Shaping a nanobody against a bacterial cupin

An arginine stands out at this site on a bacterial cupin type-2 domain-containing protein, offering a positive charge amid histidines, aspartates and nonpolar side chains. All structures and binding effects described here are predicted by computation, not measured.

Target: MDKYLITREEIDTLTGISKTHFLNDNAKRSNKSLGDLTGLTGFGFHIIEVEPGRESSEFHKHYHEDECVYVLEGEATAKIGAHSYSIKAGDFIGYRAGGQAHSIENTGDTTLKCIVVGQRLDHDVGDYPNLQKRIYRQQGLPWNLVDIAAISEPKAGKKV

Starting nanobody: QVQLQESGGGLVQPGGSLRLSCAASGSSISDYTMGWYRQAPGKQREQVATIGPLGHTKYADSVKGRFTISRDNAKNTVYLQMNSLKPEDTAVYYCNARLDSSPDWPEESWGQGTQVTVSS

Folding the sequences together gives this model.
């Protein structure tokens, strides 16, 4: 089946896939990954749901991939760098690559529903600042998660 | 977490055919985008073919018309039918399962690979 259109009625019948983040037991959300279902490869497009008290992800940043969020329903708190912001239906957040780390906690009393879009490049690096970990993703290689304290920063060559 | 095991590789003459299988366990593949990748010695791993959860397929230009990817979700298995094989198809072939529902990045699983050798 060469499917391009998923109707609202079809989307409403999707169960979605619930996941807990591998670094944060409170970061639990469901995803309807519409980009995958229609064969998109350049970016992910998801409708997510986050229950009250849960987080959308572990606090993180991408070095190369842009990400953005549009709030469809509900209210929440977005943490971006050192600041917290109240967000609600109709709000948009652009998480530019190389920007500040971010996460969303559903501090409201109803389900938070968002559209999340993120680039899918062949390579990305991310930081989890609260955990002092870095993740490396390269097409064709397994994910590498390392403690930042274990990383060496050698200089290129020695001048003669 | 899904585990993947490839089979069906071997030695074949140019112009011959092989069918690779990728058996999945641990989870159903029905929501996954499944794929076949290959790596020849000294080269980077490259995408050969993918098949989405709704049957959407994509092929590398070098294999279009010769290779066909298919899936049987009831058997939790993905296949690569390789026809009109050429020496340049010689590589280790890897099965891949990708699920773009993780919070930060798509989840991926890889098989251990199966060798395909097309003798000149």
């Amino acid at each position: 089946m060469d499917k391009y259109l998923i109707t609202r009625e079809e989307i409403d019948t999707l169960t979605g896939i619930s996941k807990t983040h591998f670094l944060n037991d409170n970061a639990k959300r469901s995803n309807k990954s519409l980009g995958d279902l229609t064969g998109l490869t350049g970016f992910g497009f998801h409708i997510i749901e986050v229950e009250p008290g849960r987080e959308s992800s572990e606090f993180h940043k991408h070095y190369h991939e842009d990400e953005c969020v549009y709030v469809l329903e509900g209210e929440a708190t977005a943490k971006i760098g050192a600041h917290s912001y109240s967000i609600k239906a109709g709000d948009f957040i652009g998480y530019r690559a190389g920007g500040q780390a971010h996460s969303i906690e559903n501090t409201g009393d109803t389900t938070l529903k968002c559209i999340v879009v993120g680039q899918r490049l062949d390579h990305d690096v991310g930081d989890y600042p609260n955990l002092q970990k870095r993740i490396y993703r390269q097409q064709g290689l397994p994910w590498n998660l390392v403690d930042i304290a274990a990383i060496s920063e050698p200089k290129a060559g020695k001048k003669v | 977490q899904v585990q993947l095991q490839e089979s069906g590789g071997g030695l074949v003459q140019p112009g011959g055919s092989l069918r690779l299988s990728c058996a999945a366990s641990g989870s159903s593949i029905s929501d996954y985008t499944m794929g076949w990748y290959r790596q020849a010695p000294g080269k980077q791993r490259e995408q050969v073919a993918t098949i989405g959860p709704l049957g959407h397929t994509k092929y590398a230009d070098s294999v279009k018309g010769r290779f066909t990817i298919s899936r049987d979700n009831a058997k939790n298995t993905v296949y690569l039918q390789m026809n009109s094989l050429k020496p340049e198809d010689t590589a280790v072939y890897y099965c891949n399962a990708r699920l773009d529902s993780s919070p930060d990045w798509p989840e991926e699983s890889w098989g251990q690979g199966t060798q395909v050798t097309v003798s000149s």

Numbering runs sequentially along each chain rather than by an antibody scheme. Each mutant is made from the best design so far and compared with it.

What does D31W+T33V do in CDR1, where Asp31 rests on target Ile17 and Thr33 grazes target Asp36?

Prediction: The modelled interaction is about unchanged, and the starting design stays. Trp31 spreads over the target around Leu14, Ile17 and Leu37, and Val33 meets Asp36. Binder Asp100 loses backbone hydrogen bonds, which may offset these gains.

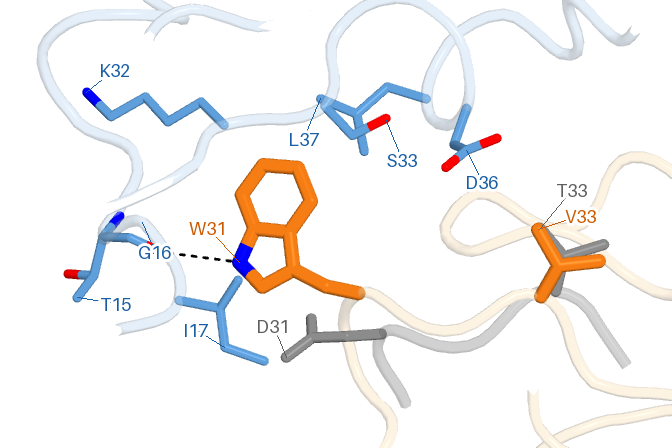
D31W+T33V near target Ile17, Asp36 and Leu37, with old side chains gray, new ones orange and target residues blue. Each close-up shows one of several predicted models, with close polar atoms joined by dashes; the description keeps to bonds found in a majority of the models.

What about D31W+P103F, which also replaces a CDR3 proline lying against target His21?

Prediction: This mutant is inferior by the score. The pose shifts, and Phe103 lands by target Arg29, Ser57, Glu67 and Val116, mostly polar surroundings that may suit its ring poorly.

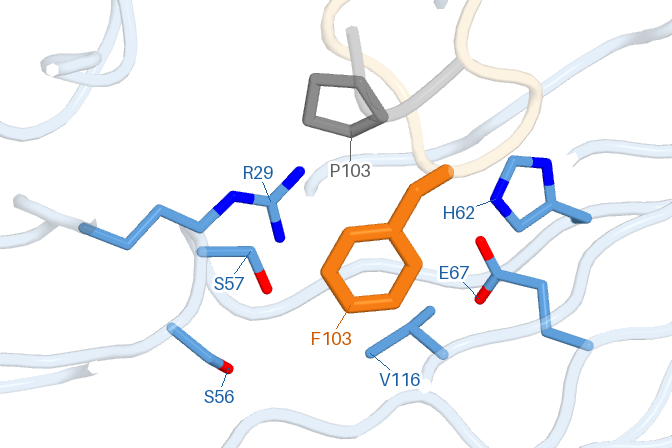
P103F near target Arg29, Ser57, Glu67 and Val116.

How does D31W+W105G fare? CDR3's Trp105 fills a target patch including His62, Asp124, Gly126 and Ile135, and hydrogen-bonds to Glu65 and Asp124.

Prediction: The modelled interaction gets stronger, and both substitutions carry forward. Gly105 hardly reaches the target, while Trp31 covers target Leu14 and Leu37 and hydrogen-bonds to the Thr15 backbone. The pose shifts, bringing binder Asp100 against target Arg120. Glycine may let CDR3 settle differently, though its effect is not isolated.

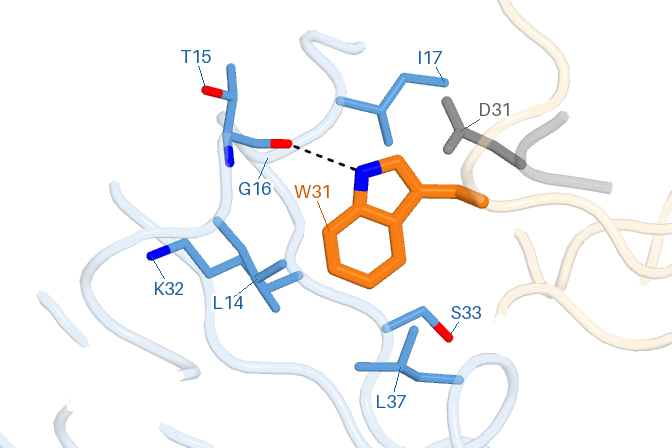
D31W with target Leu14, Thr15 and Leu37.

What follows from L54V+D104Y? CDR2's Leu54 lies against target Lys3 and Leu37, while CDR3's Asp104 hydrogen-bonds to target His21, Tyr128 and Arg137.

Prediction: The modelled interaction gets far weaker, with no reliable pose. Valine's shorter reach or tyrosine's bulk at a polar spot could be responsible.

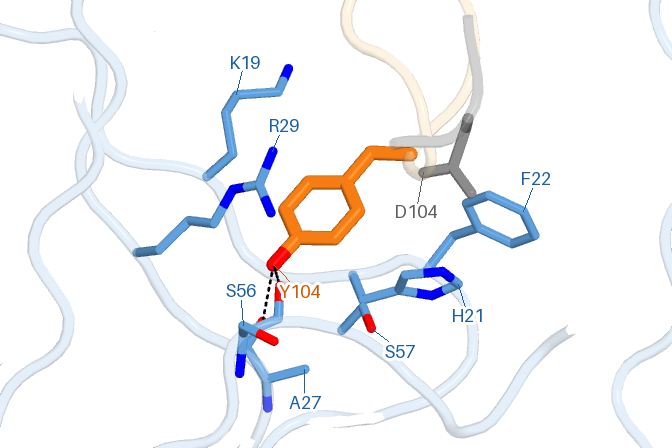
D104Y near target Lys19, His21 and Arg29.

Consider S101W+P103E in CDR3, where Ser101 touches target Trp143 and Pro103 meets target Ser57, His60 and His62. What happens?

Prediction: By the score it is far inferior, and its placement is uncertain. Added bulk and charge may disturb the loop, but there are no dependable contacts to confirm this.

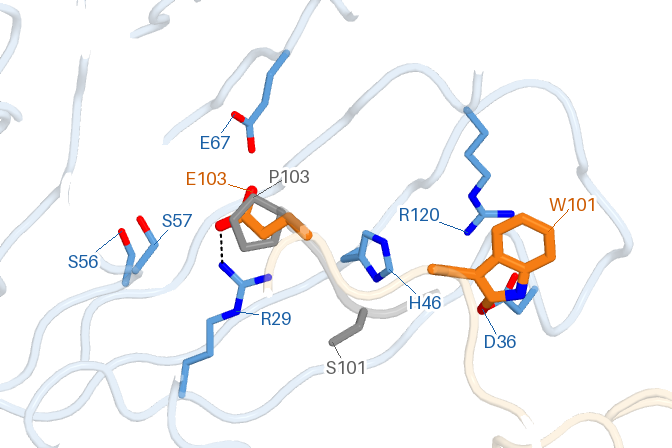
S101W+P103E near target Arg29, Glu67 and Arg120.

What comes of T33K+D104L, changing the threonine that brushes target Asp36 and the aspartate bonded to target His21 and Tyr128?

Prediction: A much weaker modelled interaction results. Lys33 finds no stable partner, despite the nearby acid. Leu104 rests on target His21 and Arg29, but its side chain cannot hydrogen-bond, a plausible cost.

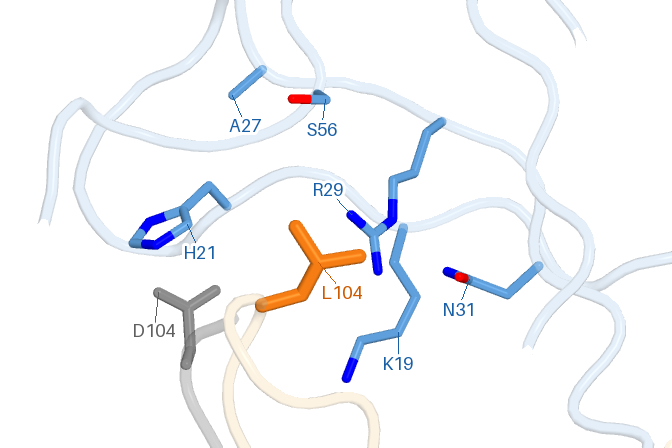
D104L near target His21 and Arg29.

And P53I+G105F? CDR2's Pro53 sits on target Asp36 and Leu37, while Gly105 only skims target Arg120, Arg137 and Trp143.

Prediction: The mutant is far inferior by the score, without a trustworthy pose. Both proline and glycine shape backbones, so either loop may have lost a useful conformation.

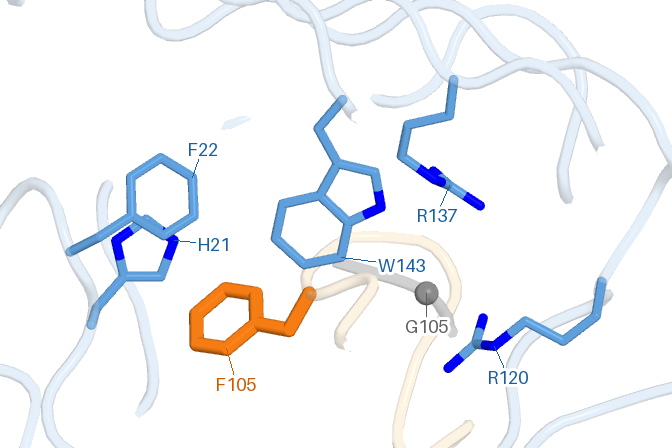
G105F near target Arg120, Arg137 and Trp143.

How does L54I+D104M compare, replacing the leucine on target Lys3 and Leu37 and the aspartate bonded to target His21 and Tyr128?

Prediction: The modelled interaction weakens greatly, and no convincing pose emerges. Tyrosine, leucine and methionine at binder position 104 all accompany large losses, suggesting a need for a small polar or acidic group, though each comes with another substitution.

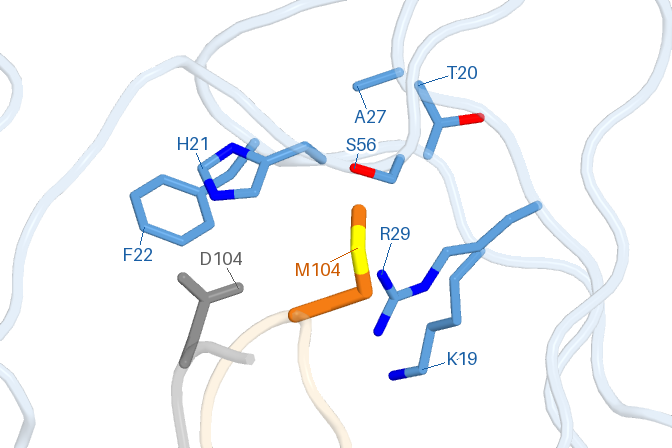
D104M near target Lys19, His21 and Arg29.

What is the effect of G52A+P103F? CDR2's Gly52 has no lasting target contact, and Pro103 lies by target Ser57, His60 and His62.

Prediction: This pair is superior by the score and becomes the best design so far. Ala52 lightly touches the target from Asp36 to Gly39. Phe103 nestles against target His62, Asp124, Val125, Gly126 and Ile135, while its backbone hydrogen-bonds to His21 and Tyr128. Binder Asp104 gains a salt bridge to target Arg29.

Binder Trp105 once held much of this patch, which may explain why P103F fared worse with that tryptophan present. Ala52 could also contribute.

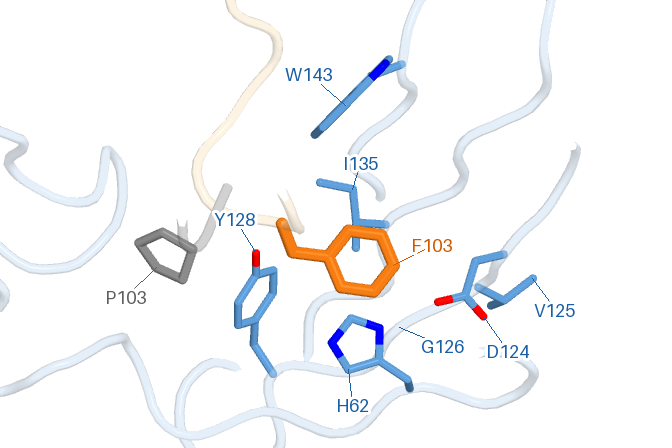
P103F with target His62, Asp124, Tyr128 and Ile135.

Where does T33V+E107D lead, given that Thr33 grazes target Asp36 and CDR3's Glu107 has no steady partner?

Prediction: The modelled interaction strengthens, and both substitutions are kept. Val33 packs against target Asp36, while Asp107 just reaches target Lys19, which now forms a salt bridge with binder Asp104. Binder Tyr32 also meets target Ile17. Closer packing and better charge pairing may both help.

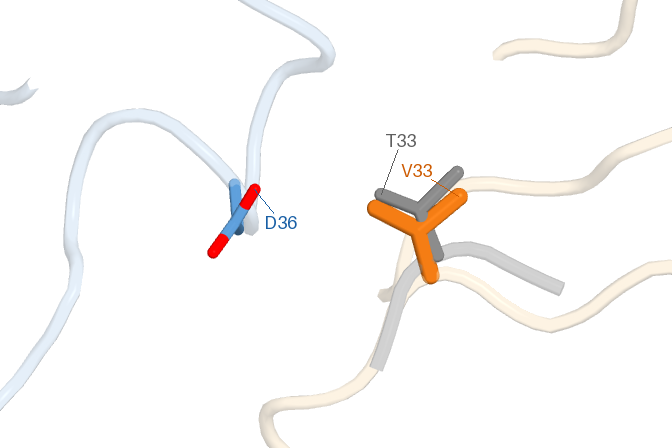
T33V beside target Asp36.

What does W31Y+D100N do? Trp31 covers a target surface including Leu14, Ile17, Leu34 and Leu37. CDR3's Asp100 hydrogen-bonds to target His46 and forms a salt bridge with Arg120.

Prediction: It is inferior by the score. Tyr31 keeps the hydrogen bond to target Thr15 but loses the leucines. Asn100 hydrogen-bonds to target Arg120, without the charge pairing or the His46 contact. Either loss could account for the decline.

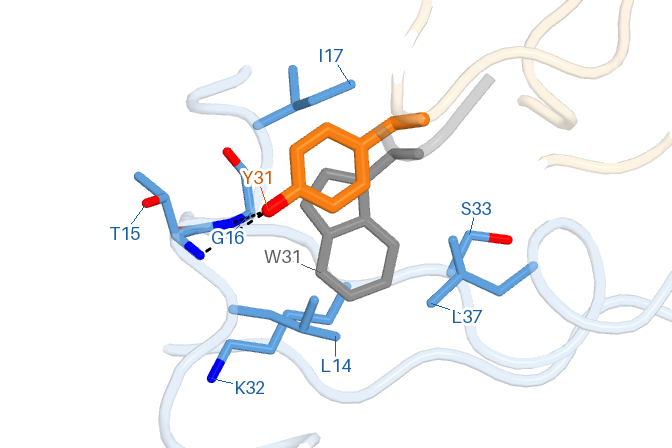
W31Y near target Leu14, Thr15, Ile17 and Leu37.

What happens with W31D+A52G, which restores the starting residues where Trp31 spans target Leu14 to Leu37 and Ala52 skirts target Asp36 to Gly39?

Prediction: The modelled interaction gets far weaker, leaving no dependable pose. Aspartate probably cannot replace the tryptophan's broad nonpolar face, and glycine may also loosen CDR2.

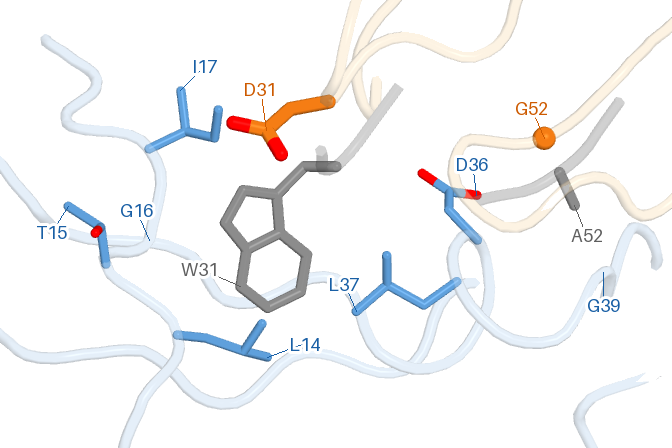
W31D+A52G near target Leu14, Ile17, Leu37 and Gly39.

How does D100G+S101T turn out, with Asp100 engaging target Asp36, His46 and Arg120, and Ser101 brushing target Lys19, Arg120 and Trp143?

Prediction: By the score, the mutant is much inferior. Thr101 touches as lightly as serine does. Gly100 makes only backbone hydrogen bonds, to target Asp36 and Arg120, so the missing carboxylate is the likelier cause.

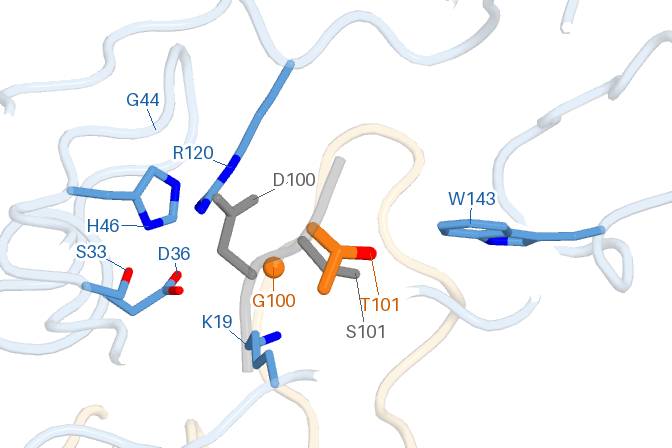
D100G+S101T near target Asp36, His46 and Arg120.

What about P53D+P106M, where Pro53 rests on target Asp36 and Leu37, and CDR3's Pro106 on target Trp143?

Prediction: The modelled interaction is much weaker and the pose unresolved. Asp53 might repel target Asp36, and removing two prolines may make the loops floppier.

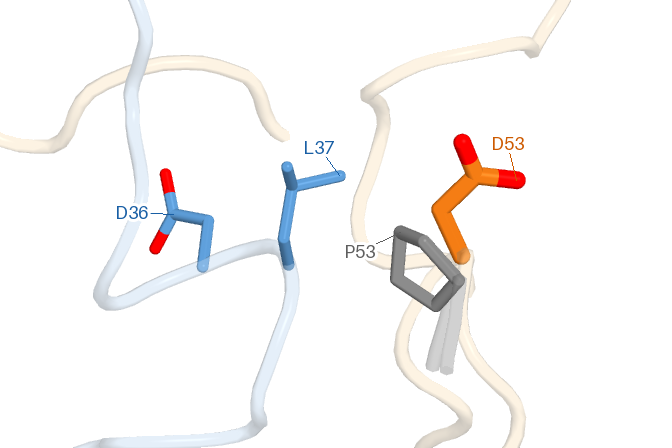
P53D near target Asp36 and Leu37.

How does L99M+D100N fare in CDR3, where Leu99 lightly contacts target Ile17, Lys19, Ser33 and Asp36, and Asp100 pairs with target Arg120?

Prediction: It proves far inferior by the score. Met99 packs against target Ile17 and Ser33, but Asn100 again lacks the salt bridge and the His46 bond. Every mutant that removes this charge declines, which points to its importance, although none changes it alone.

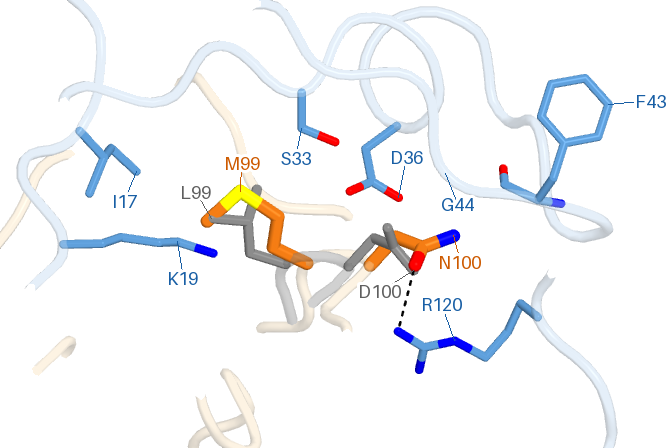
L99M+D100N near target Ile17, Ser33, Asp36 and Arg120.

The best design overall carries D31W+T33V+G52A+P103F+W105G+E107D. Its modelled interaction is far stronger than the starting nanobody's, and its interface is predicted with confidence.

Final nanobody: QVQLQESGGGLVQPGGSLRLSCAASGSSISWYVMGWYRQAPGKQREQVATIAPLGHTKYADSVKGRFTISRDNAKNTVYLQMNSLKPEDTAVYYCNARLDSSFDGPDESWGQGTQVTVSS

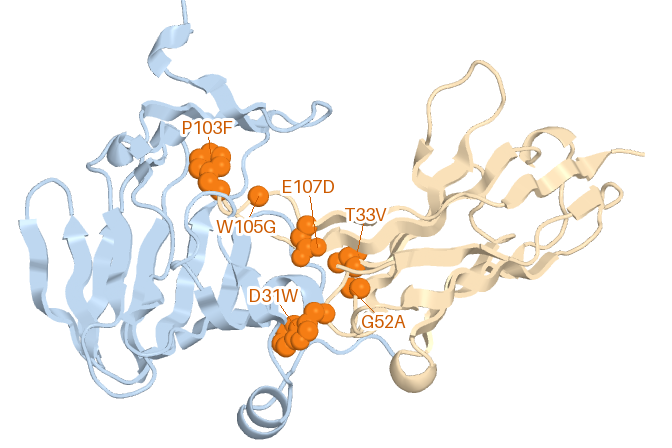
The whole final complex, with the target pale blue, the binder pale orange and side chains that differ from the start as orange spheres.

So what does this target want from a binder? The predictions favor two aromatic anchors: Trp31 on the target surface around Leu14, Ile17 and Leu37, and Phe103 in the target patch around His62 and Ile135, with glycine at binder position 105. They also favor two acids, Asp100 facing target His46 and Arg120, and Asp104 between target Lys19 and Arg29. Nonpolar Val33, Ala52, Pro53 and Leu54 suit the target stretch around Asp36 and Leu37, and Pro106 suits target Trp143.

Because the substitutions come in pairs, these individual roles are inferences. The predictions argue against removing either acid, shrinking binder Trp31, replacing binder Pro53 or Leu54, and placing large rings at binder positions 103 and 105 together.